Interviewer: The target is a DUF222 domain-containing protein: MESRDKFVTSYVAHHWAASKGGLDLFERASRSQSSARTRKVLATLTREIAEDRARLRVMADALGVGEARLAQLALSVGETVSRVKLNGRFVRRSPLSDVLELEALLSAVRGKRAGWEGLRVLATDDARIDVAELDDLIVRADSQLERLVAAHAEAAATLR

The starting minibinder is: HSLSIQETLEEIRERYNRLKNEADSGESPDIEEVRRLIDEIDDYQDRFYEAAGSVDKDGLDELSRADTASSFMGFELWMILDELEEAAQ

Folding the sequences together gives this model.
């Protein structure tokens, strides 16, 4: 019986929705950051985040989350992001904008990494989840965090 | 409005591929065409986000795939635009 599967699929669905929000935030930050060097770093990270999200989709399919549920979650997040960023948003760029935006990206990748670790724990008892896949995704997340920490330090230094 | 979600996506993709190929070959794509396509992708996405609550399961899947593809193209067009604007300085 499937009560435990319901919690696992809800966990994956949560990270699927969060990953859409994270990807949209990366895409926005890749164009909004003041530093051309940082925009270039974020462009590379955005492509990596999109790849990681595609790999999450494969795992979500294997765990039986359901195509309709995954589609609905992604579209709901996309609608929310679109409404916030388009015409009705009046967040002015300030001396802090670059720093706080990078902190939001750091939080998103830290949450993603925690999601990989949670799935890795589940994989010990669930052959549908490939431990080696998750080990690789965790390594990728650590590399992504390292680059974001460096970009954040650069942005924070401009506050002086 | 009269074009399907898939037909509009295909039109966007053809224009995107042309602009991307120009940029990759070292040519300078028309910056105004890049800007227009970015705006059209934004409009395209906003229209189907508003409709998402009224479609069936197959429609949701189609919109989700369109969202993924158009987001990728929009992001890449922004990176092309950034390079074109830098070169114009």
């Amino acid at each position: 019986m499937e009560s435990r599967d319901k919690f696992v699929t809800s966990y994956v669905a949560h990270h699927w929705a969060a990953s859409k929000g994270g990807l949209d935030l990366f895409e926005r930050a890749s164009r909004s950051q003041s530093s051309a060097r940082t925009r270039k770093v974020l462009a590379t990270l955005t492509r990596e985040i999109a790849e990681d999200r595609a790999r999450l989709r494969v795992m979500a399919d294997a765990l039986g989350v359901g195509e309709a549920r995954l589609a609905q979650l992604a579209l709901s997040v996309g609608e929310t992001v679109s409404r916030v960023k388009l015409n009705g948003r009046f967040v002015r760029r300030s001396p802090l904008s670059d720093v706080l935006e990078l902190e939001a990206l750091l939080s998103a990748v830290r949450g993603k990494r925690a999601g990989w670790e949670g799935l890795r724990v589940l994989a010990t008892d669930d052959a549908r989840i490939d431990v080696a896949e998750l080990d690789d995704l965790i390594v990728r997340a650590d590399s992504q965090l390292e680059r974001l920490v460096a970009a954040h330090a650069e942005a924070a230094a401009t506050l002086r | 409005h009269s074009l399907s979600i898939q037909e509009t996506l295909e039109e966007i993709r053809e224009r995107y591929n042309r602009l991307k190929n120009e940029a990759d070959s070292g040519e300078s794509p028309d910056i105004e065409e890049v800007r227009r396509l970015i705006d059209e992708i934004d409009d395209y996405q906003d229209r189907f986000y508003e409709a998402a609550g009224s479609v069936d399961k197959d429609g949701l899947d189609e919109l989700s795939r369109a969202d993924t593809a158009s987001s990728f193209m929009g992001f890449e067009l922004w990176m092309i635009l950034d390079e074109l604007e830098e070169a114009a300085q």

Designer: All structures and outcomes here are computed predictions about the interface, not measurements.

Interviewer: Does D82Y improve or worsen binding?

Designer: It greatly worsens predicted binding. Asp82, on the binder's third helix, forms a salt bridge with target Arg39. Tyrosine lacks the negative charge, which may be why the mutant has no reliable placement on the target.

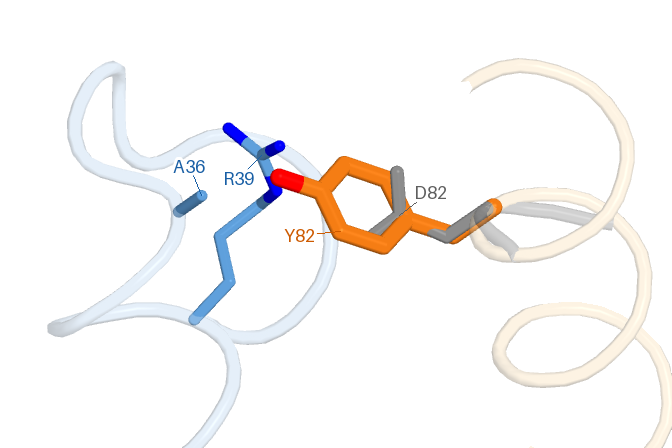
D82Y overlaid on the parent's pose near target Ala36 and Arg39, with the old side chain gray, the new one orange and target residues blue. Throughout, dashed lines are the polar contacts of just the one model drawn; the description keeps to bonds found in a majority of the models.

Interviewer: Does W78Q reduce the binder's hold?

Designer: Yes, the predicted hold drops sharply. Trp78, also on the third helix, rests against target Arg31, and with glutamine the binding arrangement becomes uncertain. A broad aromatic ring probably offers arginine a surface that a flexible amide cannot.

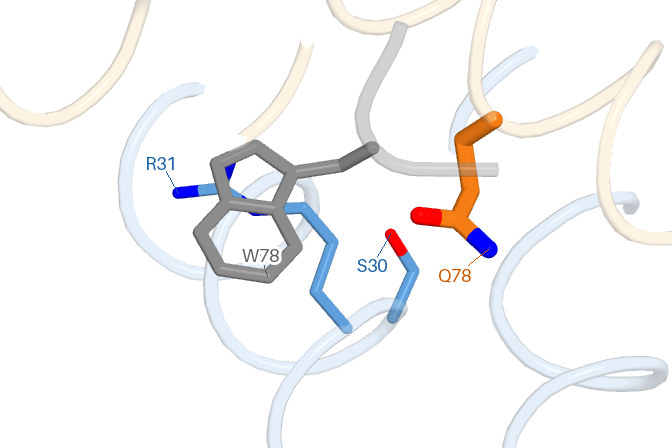
W78Q beside target Ser30 and Arg31.

Interviewer: Evaluate D67Y/E76N/M79Q: better binder, worse binder, or equivalent?

Designer: A far worse binder, as modelled, with no dependable pose. The swaps remove the acids that pair with target Lys20 and Arg47, along with the methionine lying against target Ser30 and Ala43. Lost charge pairing is a plausible cause, but no single swap can be blamed.

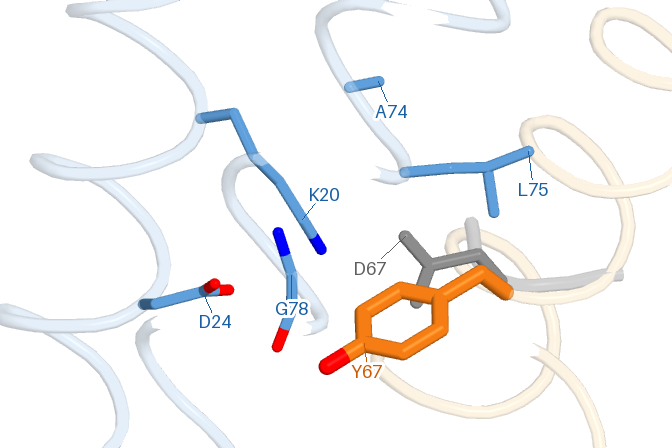
D67Y overlaid on the parent's pose near target Lys20, Asp24 and Leu75.

Interviewer: Can you tell me whether Y49S/D61M/D82Q improves or worsens binding?

Designer: It worsens predicted binding severely. Tyr49, on the binder's second helix, covers target Leu75, Gly78, Glu79 and Ser82, a patch too wide for serine. Replacing Asp61 should ease repulsion from target Glu67, but Asp82's salt bridge goes too, and no convincing complex emerges.

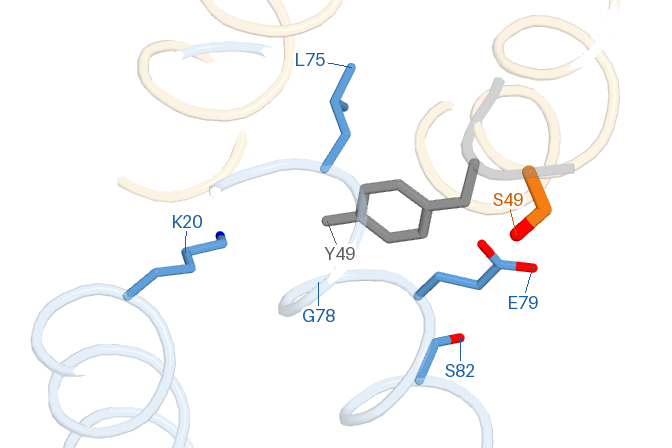
Y49S with target Leu75, Gly78, Glu79 and Ser82.

Interviewer: Does Y49Q/W78E/D82G loosen the hold?

Designer: Yes, the expected hold is much weaker, and the pose is unresolved. The binder gives up aromatic packing on both helices and its charge pairing with target Arg39. Glycine may also destabilize the third helix, though these effects cannot be separated.

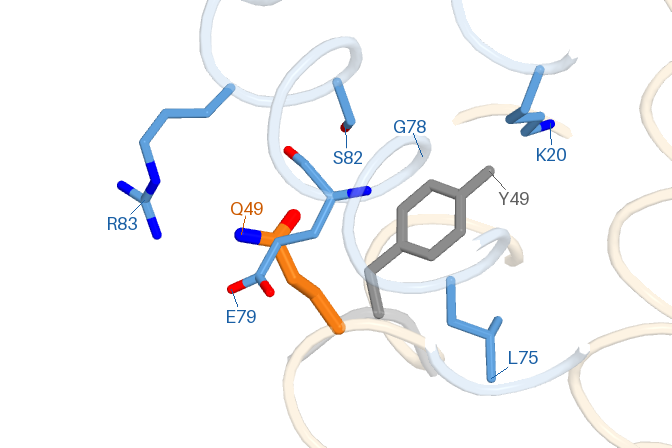
Y49Q overlaid on the parent's pose near target Leu75, Glu79 and Ser82.

Interviewer: Is Y49N/M79Q/D82K better, worse, or equivalent?

Designer: Far worse in the prediction. Polar amides replace two packing side chains, and lysine puts a positive charge where the binder meets target Arg39. Repulsion there is plausible, but the mutant's placement is too uncertain to show it.

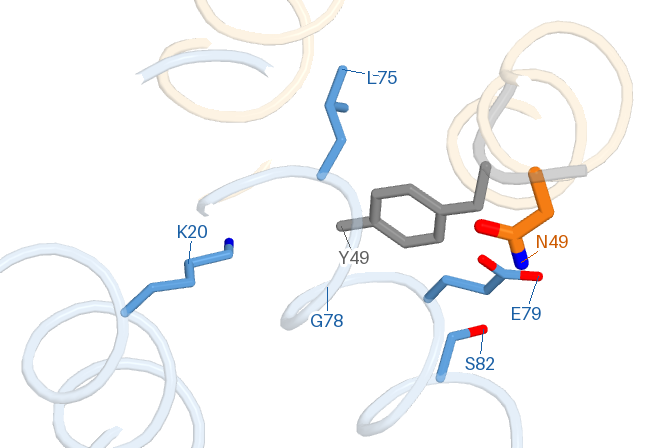
Y49N overlaid on the parent's pose near target Leu75, Gly78 and Glu79.

Interviewer: Does Y49K/L60Q/S71F help or harm binding?

Designer: It harms predicted binding badly, leaving no trustworthy pose. Besides losing Tyr49's ring, the binder loses the leucine against target Gln72. Its Ser71 only grazes target Lys20 and Glu27, and bulky phenylalanine may fit poorly among those charges. Any of these could contribute.

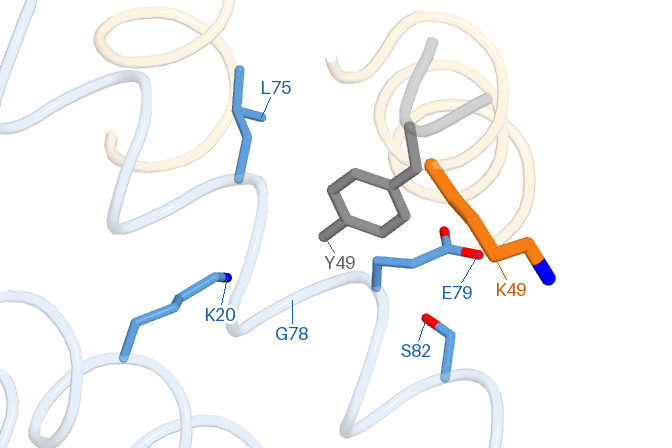
Y49K with target Lys20, Leu75, Glu79 and Ser82.

Interviewer: Does M79V weaken the hold on the target?

Designer: No, the modelled hold becomes firmer, and this mutant becomes the parent sequence. On the third helix, Met79 presses against target Ser30 and Ala43, whereas valine only brushes target Ala43 and Arg47. Binder Asp82 now packs against target Arg39, and binder Glu86 gains a salt bridge to target Lys40. The shorter side chain may let this end of the helix settle closer.

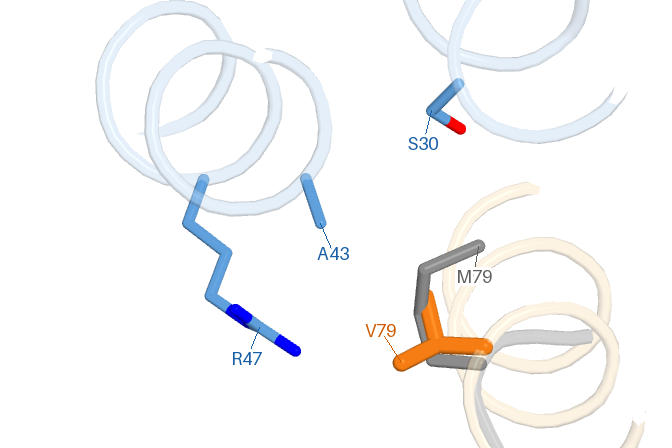
M79V among target Ser30, Ala43 and Arg47.

Interviewer: Evaluate D61V/L63E: better, worse, or equivalent?

Designer: A far better binder, by prediction, so both swaps carry forward. Asp61 sits uncomfortably near target Glu67, while valine packs against it, and binder Arg65 gains a salt bridge to the same glutamate. Glu63 lies against target Leu75, as leucine does. The binder loses Asp46's hydrogen bond to target Ser82 and Asp82's added packing. Relief of repulsion is an appealing explanation, although this mutant alone cannot apportion credit.

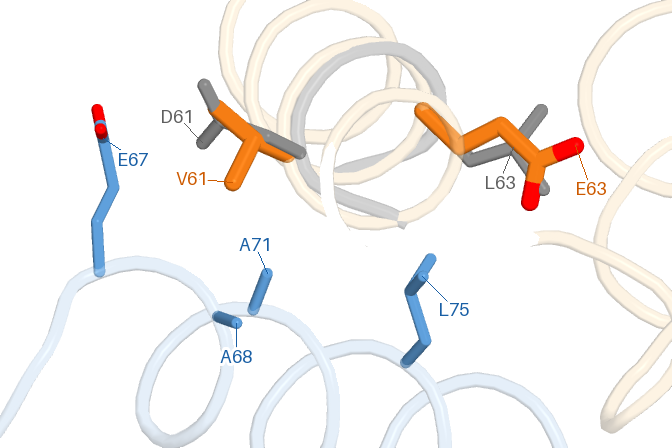
D61V and L63E with target Glu67, Ala68, Ala71 and Leu75.

Interviewer: Does S64E improve or worsen binding?

Designer: It improves computed binding and joins the parent sequence. Ser64, on the third helix, touches target Ala71 and Leu75. Glutamate keeps those contacts, adds target Ala74 and forms a salt bridge with target Arg57, apparently supplying both reach and the complementary charge. Binder Asp67 also comes against target Leu75.

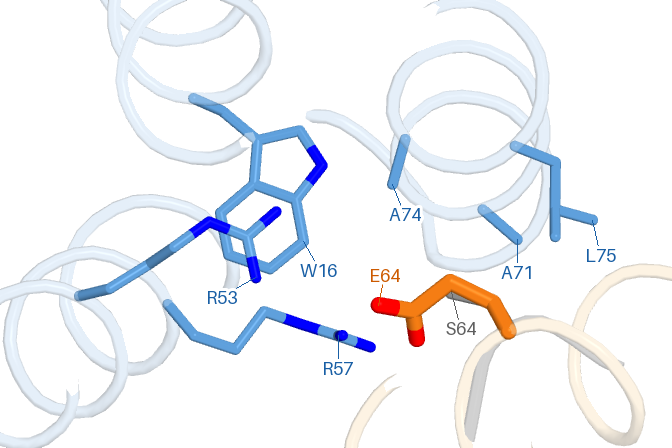
S64E with target Arg57, Ala71, Ala74 and Leu75.

Interviewer: Does K57Y/E64R/D67E reduce the hold?

Designer: No, the predicted hold is about the same, so the parent sequence stays. Binder position 57 trades target Ala68 for Gln72, and Arg64 loses the bridge to target Arg57. The binder's new Glu67 still pairs with target Lys20 but approaches the like charge of target Asp24. The pose shifts, and fresh packing by binder Leu60, Val61 and Thr68 may offset the losses.

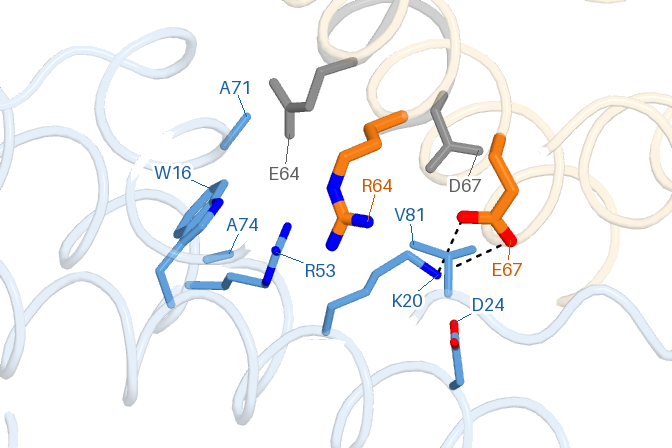
E64R and D67E with target Lys20, Asp24, Ala74 and Val81.

Interviewer: How does E63L rate: better, worse, or equivalent?

Designer: Equivalent, as computed, and it is not kept. Glu63 by now only skims target Leu75. Leucine packs there more fully, but binder Asp67 loses its contact with that residue. This tolerance suggests that D61V accounts for the gain from the earlier pair.

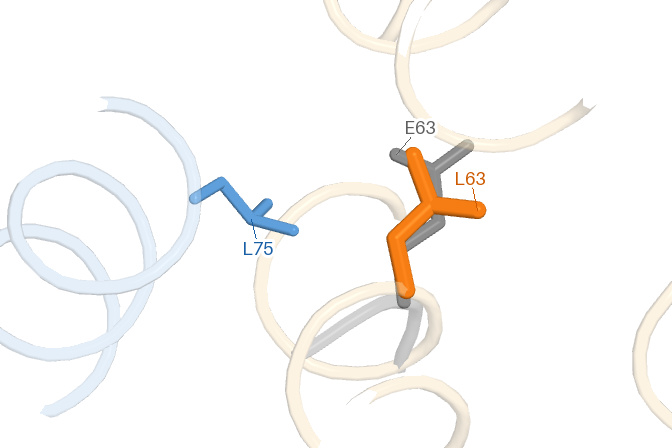
E63L beside target Leu75.

Interviewer: Can you tell me whether D46Y/E86Q improves or worsens binding?

Designer: Neither; the prediction looks neutral, and the parent sequence stands. Binder Asp46 hardly reaches target Ser82, and tyrosine finds no lasting partner. Gln86 gives up salt bridges to target Arg39 and Lys40. Near the binder's end, those pairs may be too exposed to water to contribute much.

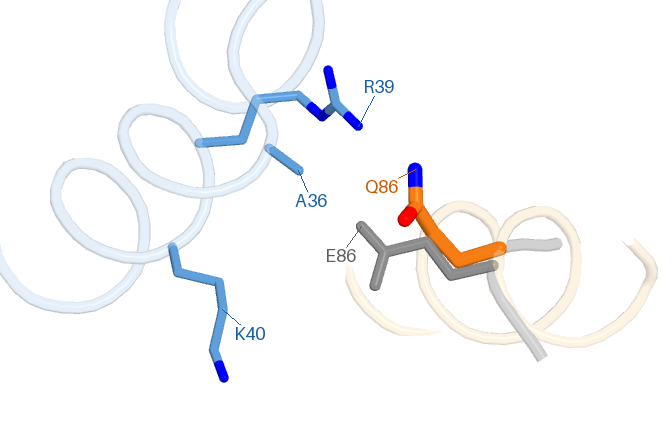
E86Q with target Ala36, Arg39 and Lys40.

Interviewer: Does F75I lessen the binder's hold?

Designer: Yes, the modelled hold is reduced, so phenylalanine stays. From the third helix, its ring spans target Glu27, Ala43, Thr46 and Arg47, while isoleucine retains only Glu27 and Thr46. Binder Phe72 also loses target Arg47. The smaller side chain seems to underfill the site, despite new contacts from binder Asp42 and Tyr49.

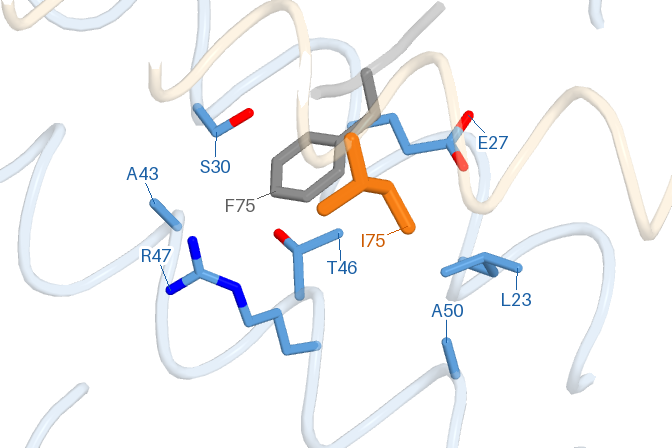
F75I among target Glu27, Ala43, Thr46 and Arg47.

Interviewer: Evaluate Y49H: better, worse, or equivalent?

Designer: Equivalent in the model, and not carried forward. Histidine keeps target Gly78 and Ser82 but loses Glu79, so a smaller ring appears adequate. Elsewhere, binder Ser71 gains a hydrogen bond to target Glu27, while binder Lys20 comes unfavorably near target Arg47.

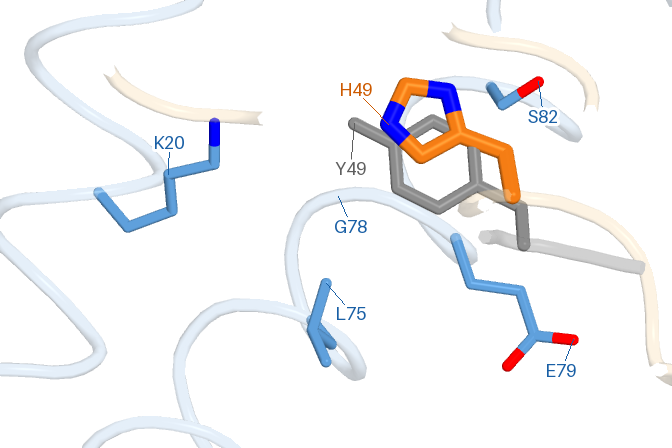
Y49H with target Gly78, Glu79 and Ser82.

Interviewer: Does F48I/E63L/G74H improve or worsen binding?

Designer: It improves predicted binding, and all three swaps enter the parent sequence. Ile48, like phenylalanine, only grazes target Leu75, while binder Leu63 and Tyr49 now pack against it. His74 lightly touches target Arg31, where glycine has no consistent contact, and may also favor the helix more. E63L alone is neutral, so the other swaps or the combination probably matter, but the contacts don't settle how.

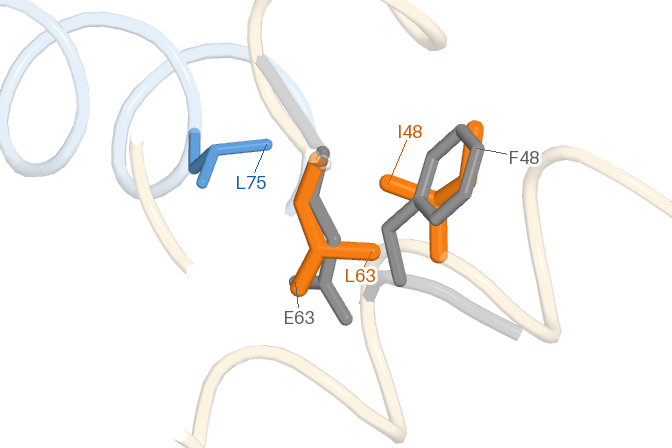
E63L and F48I beside target Leu75.

Interviewer: Does Y49Q/F72M reduce the hold?

Designer: No, the expected hold is essentially unaffected, and neither swap is kept. Gln49 covers less surface but packs against target Glu79 and hydrogen-bonds to its backbone, perhaps compensating. Met72 keeps target Ala50 and loses Arg47, while binder Leu63 slips off target Leu75. This hints that the earlier Y49Q/W78E/D82G mutant suffers mainly from its other swaps, although its parent differs.

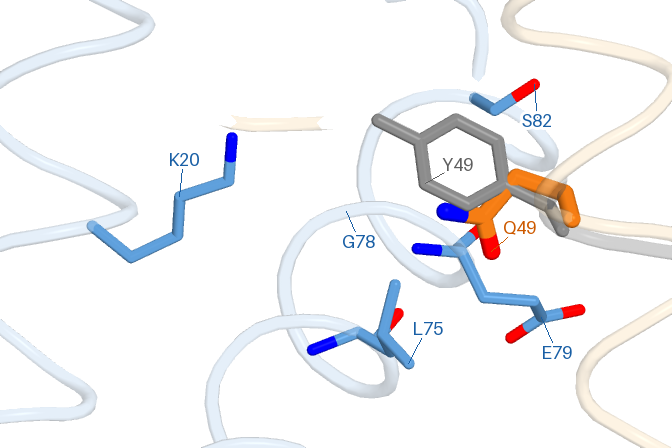
Y49Q with target Leu75, Gly78, Glu79 and Ser82.

Interviewer: Is D46P/Y49F/L60Q a better binder, a worse one, or equivalent?

Designer: It is predicted to be equivalent, so the parent sequence remains. Phe49 covers the same patch as tyrosine, suggesting the hydroxyl is dispensable, and Pro46 makes no stable target contact. Gln60 improves on leucine's glancing contacts, hydrogen-bonding to target Gln72 and packing against Leu75. That may balance the loss of binder Glu64's salt bridge and Phe72's contact with target Arg47.

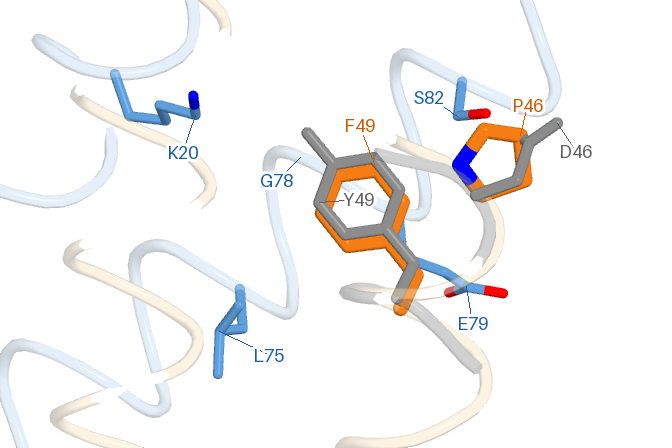
Y49F and D46P with target Leu75, Gly78, Glu79 and Ser82.

Interviewer: Which design is best overall?

Designer: The one carrying F48I/D61V/S64E/G74H/M79V, which has a confidently modelled interface and is predicted to bind far better than the start: HSLSIQETLEEIRERYNRLKNEADSGESPDIEEVRRLIDEIDDYQDRIYEAAGSVDKDGLVELERADTASSFMHFELWVILDELEEAAQ

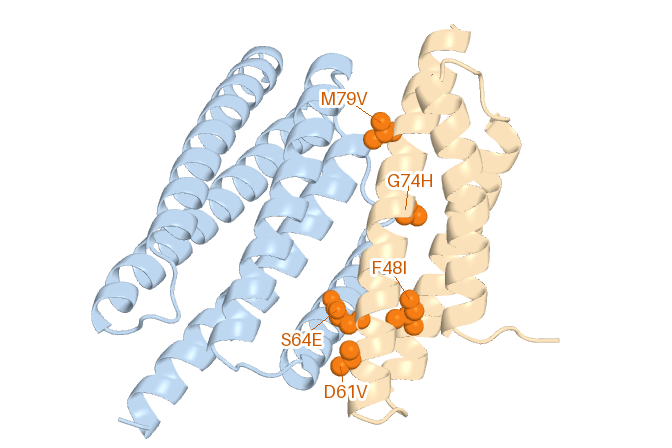
The final complex, with the target pale blue, the binder pale orange and side chains that differ from the start as orange spheres.

Interviewer: What does this target want from a binder?

Designer: The predictions favor a helix that offers acids to the target's basic residues. Binder Glu64, Asp67, Glu76 and Asp82 pair with target Arg57, Lys20, Arg47 and Arg39, respectively, though the first bridge can be lost when other contacts form. Beside target Glu67 the preference changes, to uncharged valine at binder position 61 and arginine at 65.

For packing, they favor large aromatics at binder positions 75 and 78, compact valine at 79, and coverage of target Leu75. Binder position 63 accepts leucine or glutamate, and in the improved parents positions 49 and 86 tolerate change. The clearest things to avoid are trading Asp82 for tyrosine, giving up the ring of Phe75 or Trp78, and, probably, placing an acid next to target Glu67.